# Designing a minibinder against cyclic pyranopterin monophosphate synthase

An arginine stands out from a helix of our target, its long, charged side chain next to alanine, valine and isoleucine. The protein is bacterial cyclic pyranopterin monophosphate synthase, an enzyme of molybdenum cofactor biosynthesis. All the structures were computed, and every verdict on binding came from a prediction about the interface rather than a measurement.

The target sequence: MARASEASKASATWASGESRSGALSHVDDQGAAHMVDVSEKVATKRTAVAAGALRTSAHVVELISTGGLPKGDALATARVAGIQAAKRTSELIPLCHQLALTGVDIDFDVAESDIEITATVRSTDRTGVEMEALSAVSVAALTLYDMIKAVDPAARIDDIRVLRKEGGKTGMWTRS

The starting binder, 80 residues long: SKEEEVLEVIEENDFSEERREDIMELLEIFKRDPGLRFNIGFDDKDDPDNQRALELFIKLFHSANPGQRKALDRITFILL

That arginine was the target's Arg79, on a helix that also carried Ala76, Thr77, Val80, Ile83, Gln84, Lys87 and Arg88. Beside it ran a strand from Thr102 to Ile106. The binder met this surface mainly with its third, fourth and fifth helices.

A script chose the substitutions, all in the binder. Each variant was built on and compared with the reference, the best design up to that point.

## Variant 1

F38S/D73E/F77E left computed binding about level. In the binder's fifth helix, Phe77 had lain against the target's Ile83, Lys87 and Leu101 through Val104. Glutamate retained only Lys87 and Leu101. Binder Glu73 preserved the aspartate's salt bridge to target Arg79, while Ser38, in the third helix, gave up target Val80 and Gln84. These lost contacts did not explain the unchanged result, and the starting design remained the reference.

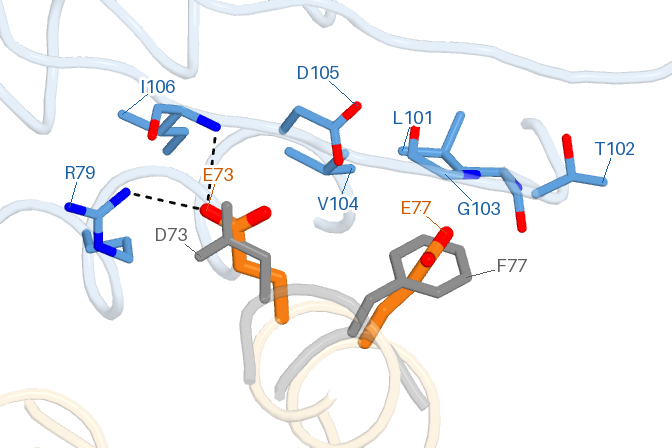
F77E and D73E near target Arg79 and Leu101 through Ile106, with old side chains gray, new ones orange and target residues blue. Only one of the repeated predictions is pictured each time, with dashes for its possible hydrogen bonds; the text counts only contacts that most of the models share.

## Variant 2

F38Y/R69K/F77M was predicted to make little difference, and was set aside. Binder Met77 still covered the target's Ile83 and Thr102 through Val104, suggesting that a flexible hydrophobic chain could do part of the ring's job. Binder Lys69, like the arginine before it, sat against the similarly charged target Arg79. Binder Tyr38 only grazed target Arg88.

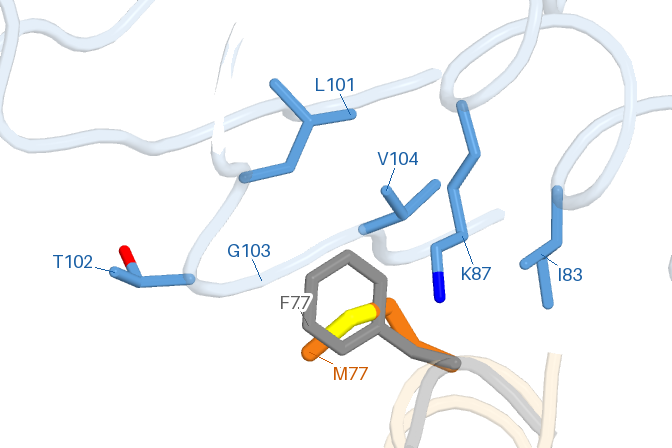
F77M with target Ile83, Lys87 and Leu101 through Val104.

## Variant 3

With F38R/L80K, computed binding went down. The binder's Phe38 had contacted target Val80 and Gln84, and its terminal Leu80 had brushed those two and Lys87. The variant could not be placed reliably on the target. Repulsion from the target's Lys87 and Arg88 was plausible, but neither new positive charge could be singled out.

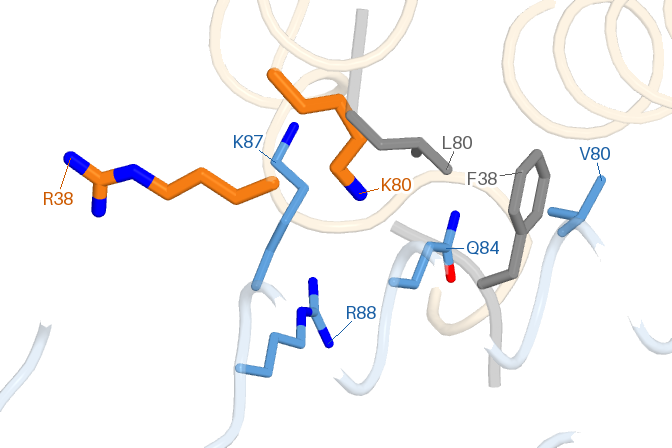
L80K and F38R with target Val80, Gln84, Lys87 and Arg88.

## Variant 4

I58F/F61Y, in the binder's fourth helix, was expected to enhance affinity. Binder residue 58 moved from the target's Ala76 to Thr77. Binder Tyr61 kept target Ala76 and Arg79 but left Val80, and binder His62 lost its hydrogen bond to target Asp73. The two rings may have fitted this end of the target helix better, though their contributions were not separated. This became the reference.

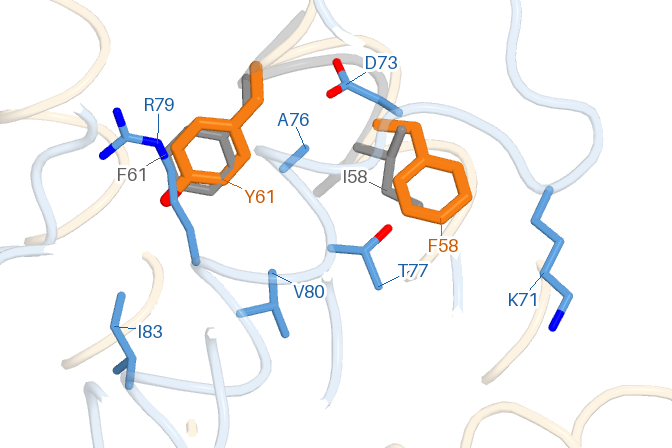
F61Y and I58F with target Asp73, Ala76, Thr77, Arg79 and Val80.

## Variant 5

T76I was predicted to impair binding. The binder's Thr76, in the fifth helix, had touched both Val80 and Ile83 of the target, whereas isoleucine touched only Ile83. More hydrophobic bulk might seem a natural match for those neighbors, but the smaller threonine apparently fitted better, and it stayed.

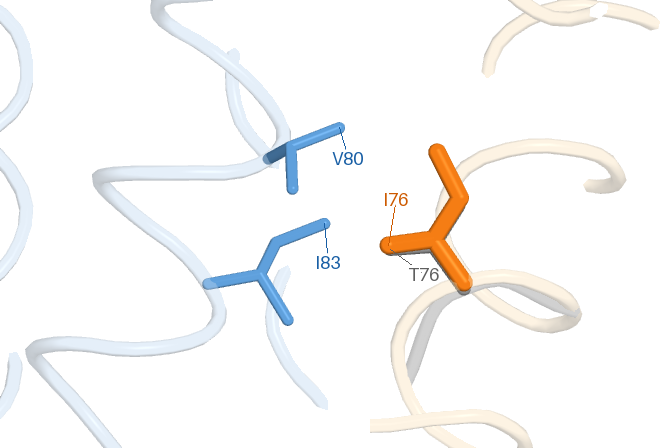
T76I with target Val80 and Ile83.

## Variant 6

Computed binding fell steeply with F57Y/K70E/F77R, and no dependable pose emerged. Binder Phe57 had rested against target Val80, binder Lys70 had formed a salt bridge with target Asp107, and binder Phe77 had lain between the target's helix and strand. A hydroxyl beside a valine, a reversed charge, or an arginine near target Lys87 could each have contributed.

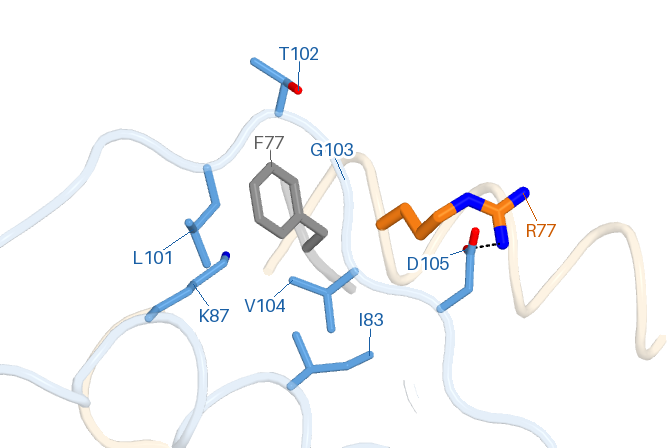
F77R with target Ile83, Lys87 and Leu101 through Asp105.

## Variant 7

F38E was predicted to improve binding. In this reference, the binder's Phe38 made only glancing contact with target Val80 and Gln84. Glutamate instead formed a hydrogen bond, involving the backbone, with target Arg88. An acid probably suited this positively charged end of the helix better than a loosely seated ring. Glu38 was carried forward.

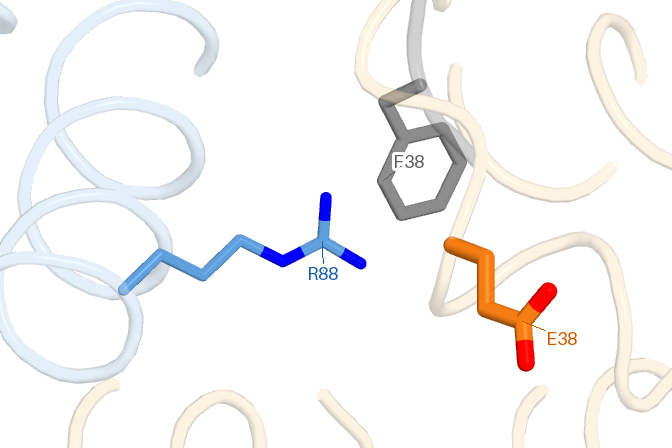
F38E with target Arg88, the old binder laid onto the new pose.

## Variant 8

F77Y was expected to reduce affinity. The added hydroxyl came with a hydrogen bond to the backbone of target Leu101, but the binder's ring lost contact with target Thr102 and Gly103. One new polar contact seemingly did not pay for a poorer fit along the strand, so phenylalanine stayed.

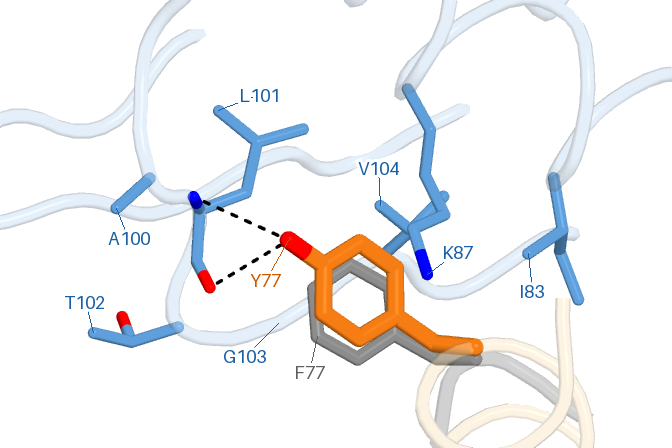
F77Y with target Ile83, Lys87 and Ala100 through Val104.

## Variant 9

E38F/F58I, which restored two starting residues, sent computed binding down. Binder Phe38 returned to target Val80 and Gln84, and binder Arg37 traded its backbone hydrogen bonds to target Gln84 and Arg88 for a salt bridge with Glu91. Binder Phe58 had spanned the target's Gly72, Asp73 and Thr77; isoleucine reached Asp73 and Ala76. The result agreed with variant 7 without isolating the value of Phe58.

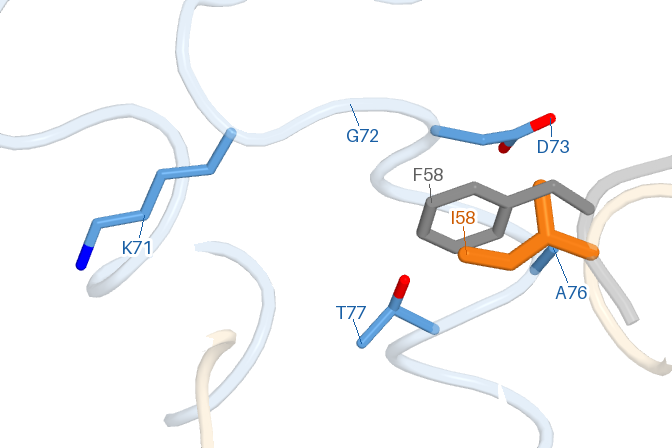
F58I with target Lys71, Gly72, Asp73, Ala76 and Thr77.

## Variant 10

D73E on its own was predicted to impair binding severely. Glutamate kept the salt bridge to target Arg79 but lost the binder aspartate's contact with target Ile83 and its hydrogen bond to the Ile106 backbone. The shorter acid probably served helix and strand together more easily. Yet Glu73 had kept those contacts in variant 1, so the cost appeared to depend on the surrounding residues.

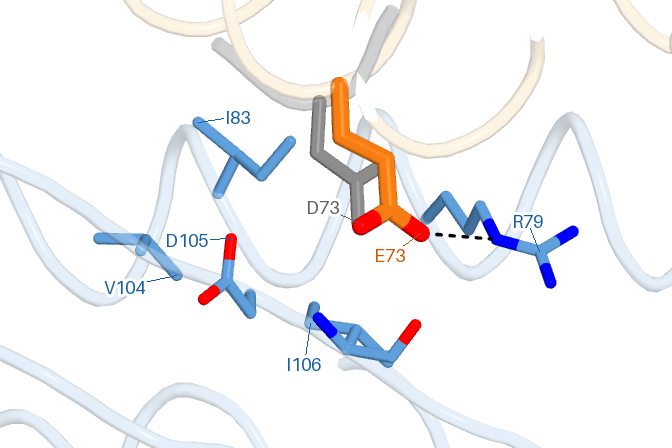
D73E with target Arg79, Ile83, Val104, Asp105 and Ile106.

## Variant 11

F42L had no clear effect on predicted affinity and was not kept. Phe42, in a binder loop, had only skimmed target Val80, and leucine made no consistent contact. Binder Arg37 also lost its backbone hydrogen bond to target Arg88. Position 42 seemed peripheral to the interface.

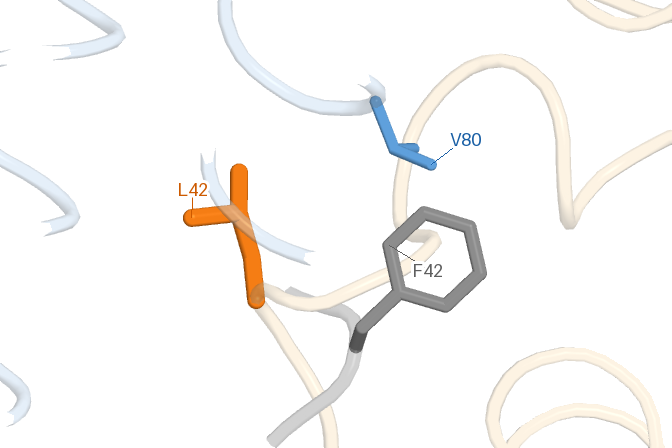
F42L with target Val80.

## Variant 12

R37D/F57L/L80E was expected to reduce affinity greatly. Binder Asp37 lost the arginine's backbone hydrogen bonds to target Gln84 and Arg88, and binder Leu57 scarcely reached target Val80, where phenylalanine had sat firmly. Binder Glu80 gained a hydrogen bond to target Gln84. Any of the three might have been responsible, but adding acids near this basic patch was evidently no general recipe.

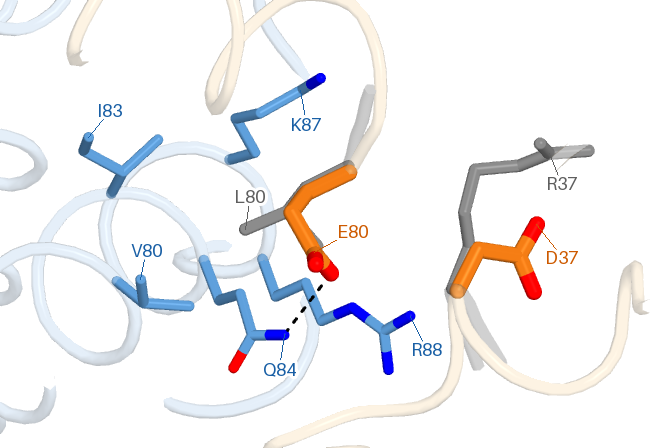
L80E and R37D with target Val80, Ile83, Gln84, Lys87 and Arg88.

## Variant 13

Under F77A, computed binding dropped sharply. The binder kept its backbone hydrogen bond to target Lys87 but lost all the ring's packing against Ile83, Lys87 and Leu101 through Val104. Alanine presumably left that space empty, whereas the longer glutamate and methionine, tolerated in earlier combinations, had each filled some of it.

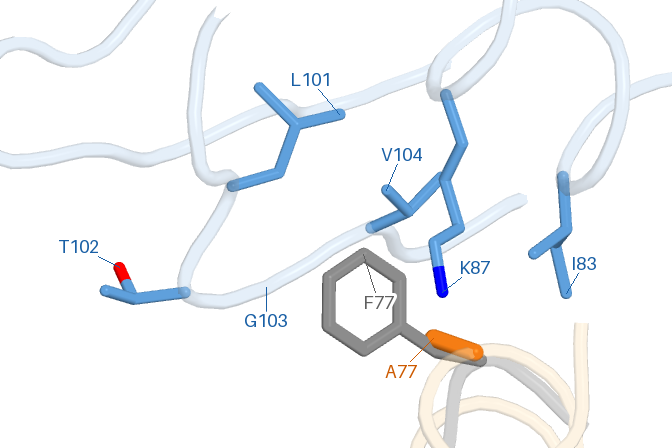
F77A with target Ile83, Lys87 and Leu101 through Val104.

## Variant 14

L80F was predicted neither to improve nor to impair binding appreciably. The binder's terminal residue kept target Gln84 and added Val80, and binder Arg74 gained a hydrogen bond to the target's Thr102 backbone. There seemed to be room for a larger hydrophobic group, but no reward, and leucine remained.

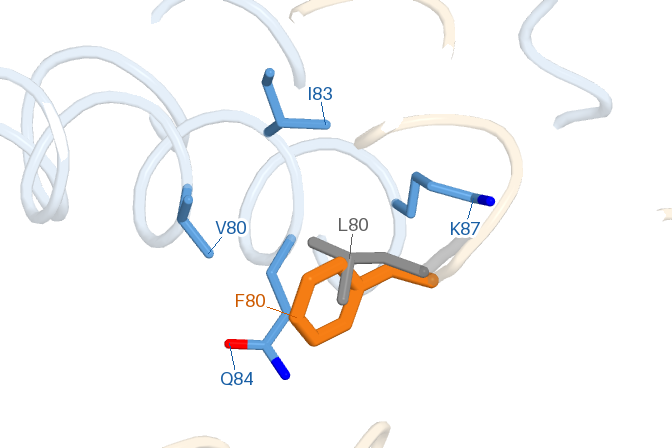
L80F with target Val80, Ile83, Gln84 and Lys87.

## Variant 15

L54W raised computed binding. Leu54, in the binder's fourth helix, had made no lasting contact with the target. Tryptophan reached both Thr77 and Val80 on the target helix, and its broad ring probably buried surface that leucine had been too short to cover. Trp54 joined the reference.

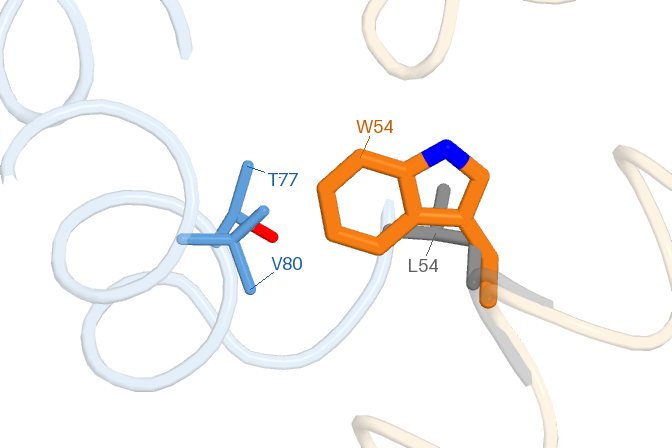
L54W with target Thr77 and Val80.

## Variant 16

E38F/Q51V was expected to lower affinity. Binder residue 51 stayed clear of the target either way. Binder Glu38 had lightly touched target Arg88, and phenylalanine just brushed Gln84, while neighboring Arg37 lost its backbone hydrogen bonds to both. As in variant 9, Phe38 may have unsettled its neighbor, although an indirect effect of Val51 remained possible.

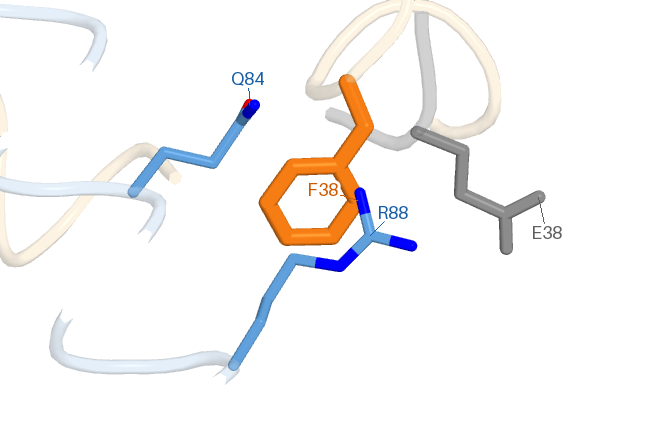
E38F with target Gln84 and Arg88.

## Variant 17

G41T/H62G/R74Q was predicted to improve binding. In the binder's loop, Thr41 contacted target Ala81 and hydrogen-bonded to Gln84, where glycine had offered nothing steady. Binder Gln74, replacing an unengaged arginine, hydrogen-bonded to the target's Thr102 backbone and Arg122; a neutral amide plausibly suited that positive neighbor better. Binder residue 62 stayed marginal, and Glu38 gained a salt bridge to target Arg88. All three substitutions were kept, with the credit undivided.

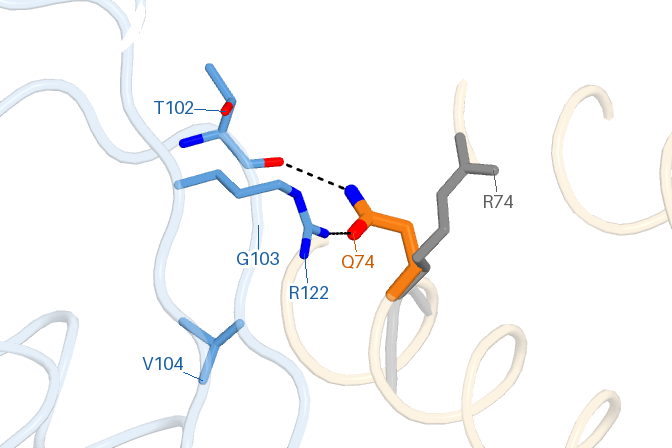
R74Q with target Thr102, Gly103, Val104 and Arg122.

## Variant 18

L80E alone was predicted to impair binding badly. The binder's Leu80 had nestled against target Ile83 and Gln84. Glutamate hydrogen-bonded to Gln84 but let go of Ile83, and binder Thr41 lost target Ala81. Together with variants 3 and 12, this suggested that a charged side chain suited this partly nonpolar spot poorly.

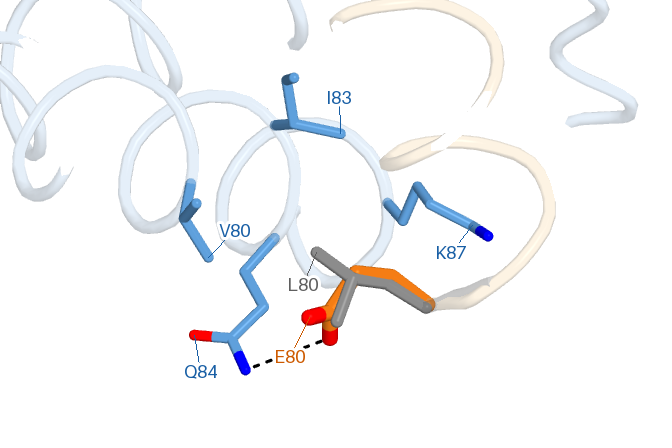
L80E with target Val80, Ile83, Gln84 and Lys87.

## What the target wanted

The best design was variant 17, carrying F38E/G41T/L54W/I58F/F61Y/H62G/R74Q. Its interface was confidently modelled, and its predicted binding far exceeded that of the start.

Its sequence: SKEEEVLEVIEENDFSEERREDIMELLEIFKRDPGLRENITFDDKDDPDNQRAWELFFKLYGSANPGQRKALDQITFILL

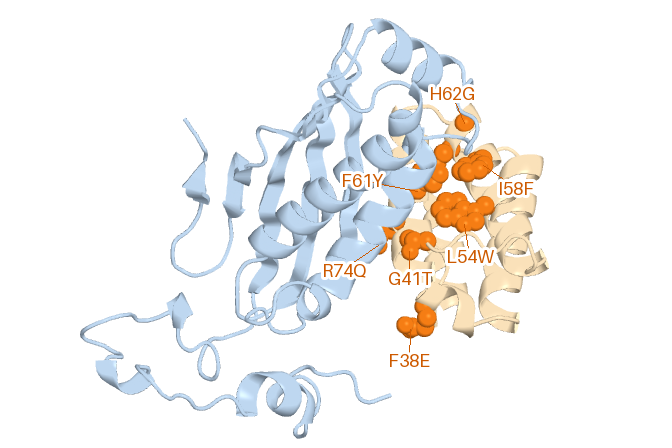
The final complex, with the target pale blue, the binder pale orange and side chains that differ from the start as orange spheres.

The predictions favored two anchors on the binder's fifth helix: phenylalanine at 77, between target Ile83 and the strand, and aspartate at 73, linking target Arg79 to the Ile106 backbone. Along the target helix from Ala76 to Val80, they favored an aromatic face made of binder Trp54, Phe57, Phe58 and Tyr61, of which only Trp54 was tested alone. Threonine suited binder position 76, and leucine or phenylalanine suited position 80.

At the edges they favored well-placed polar groups: binder Glu38 facing target Arg88, with Arg37 retained beside it, and, as part of a joint change, Thr41 at target Gln84 and Gln74 at target Thr102 and Arg122.

They argued against shrinking binder Phe77 or giving it a hydroxyl, lengthening Asp73, enlarging Thr76 to isoleucine, restoring phenylalanine at 38, or placing a charge at 80. In these models, a new hydrogen bond did not make up for lost hydrophobic packing.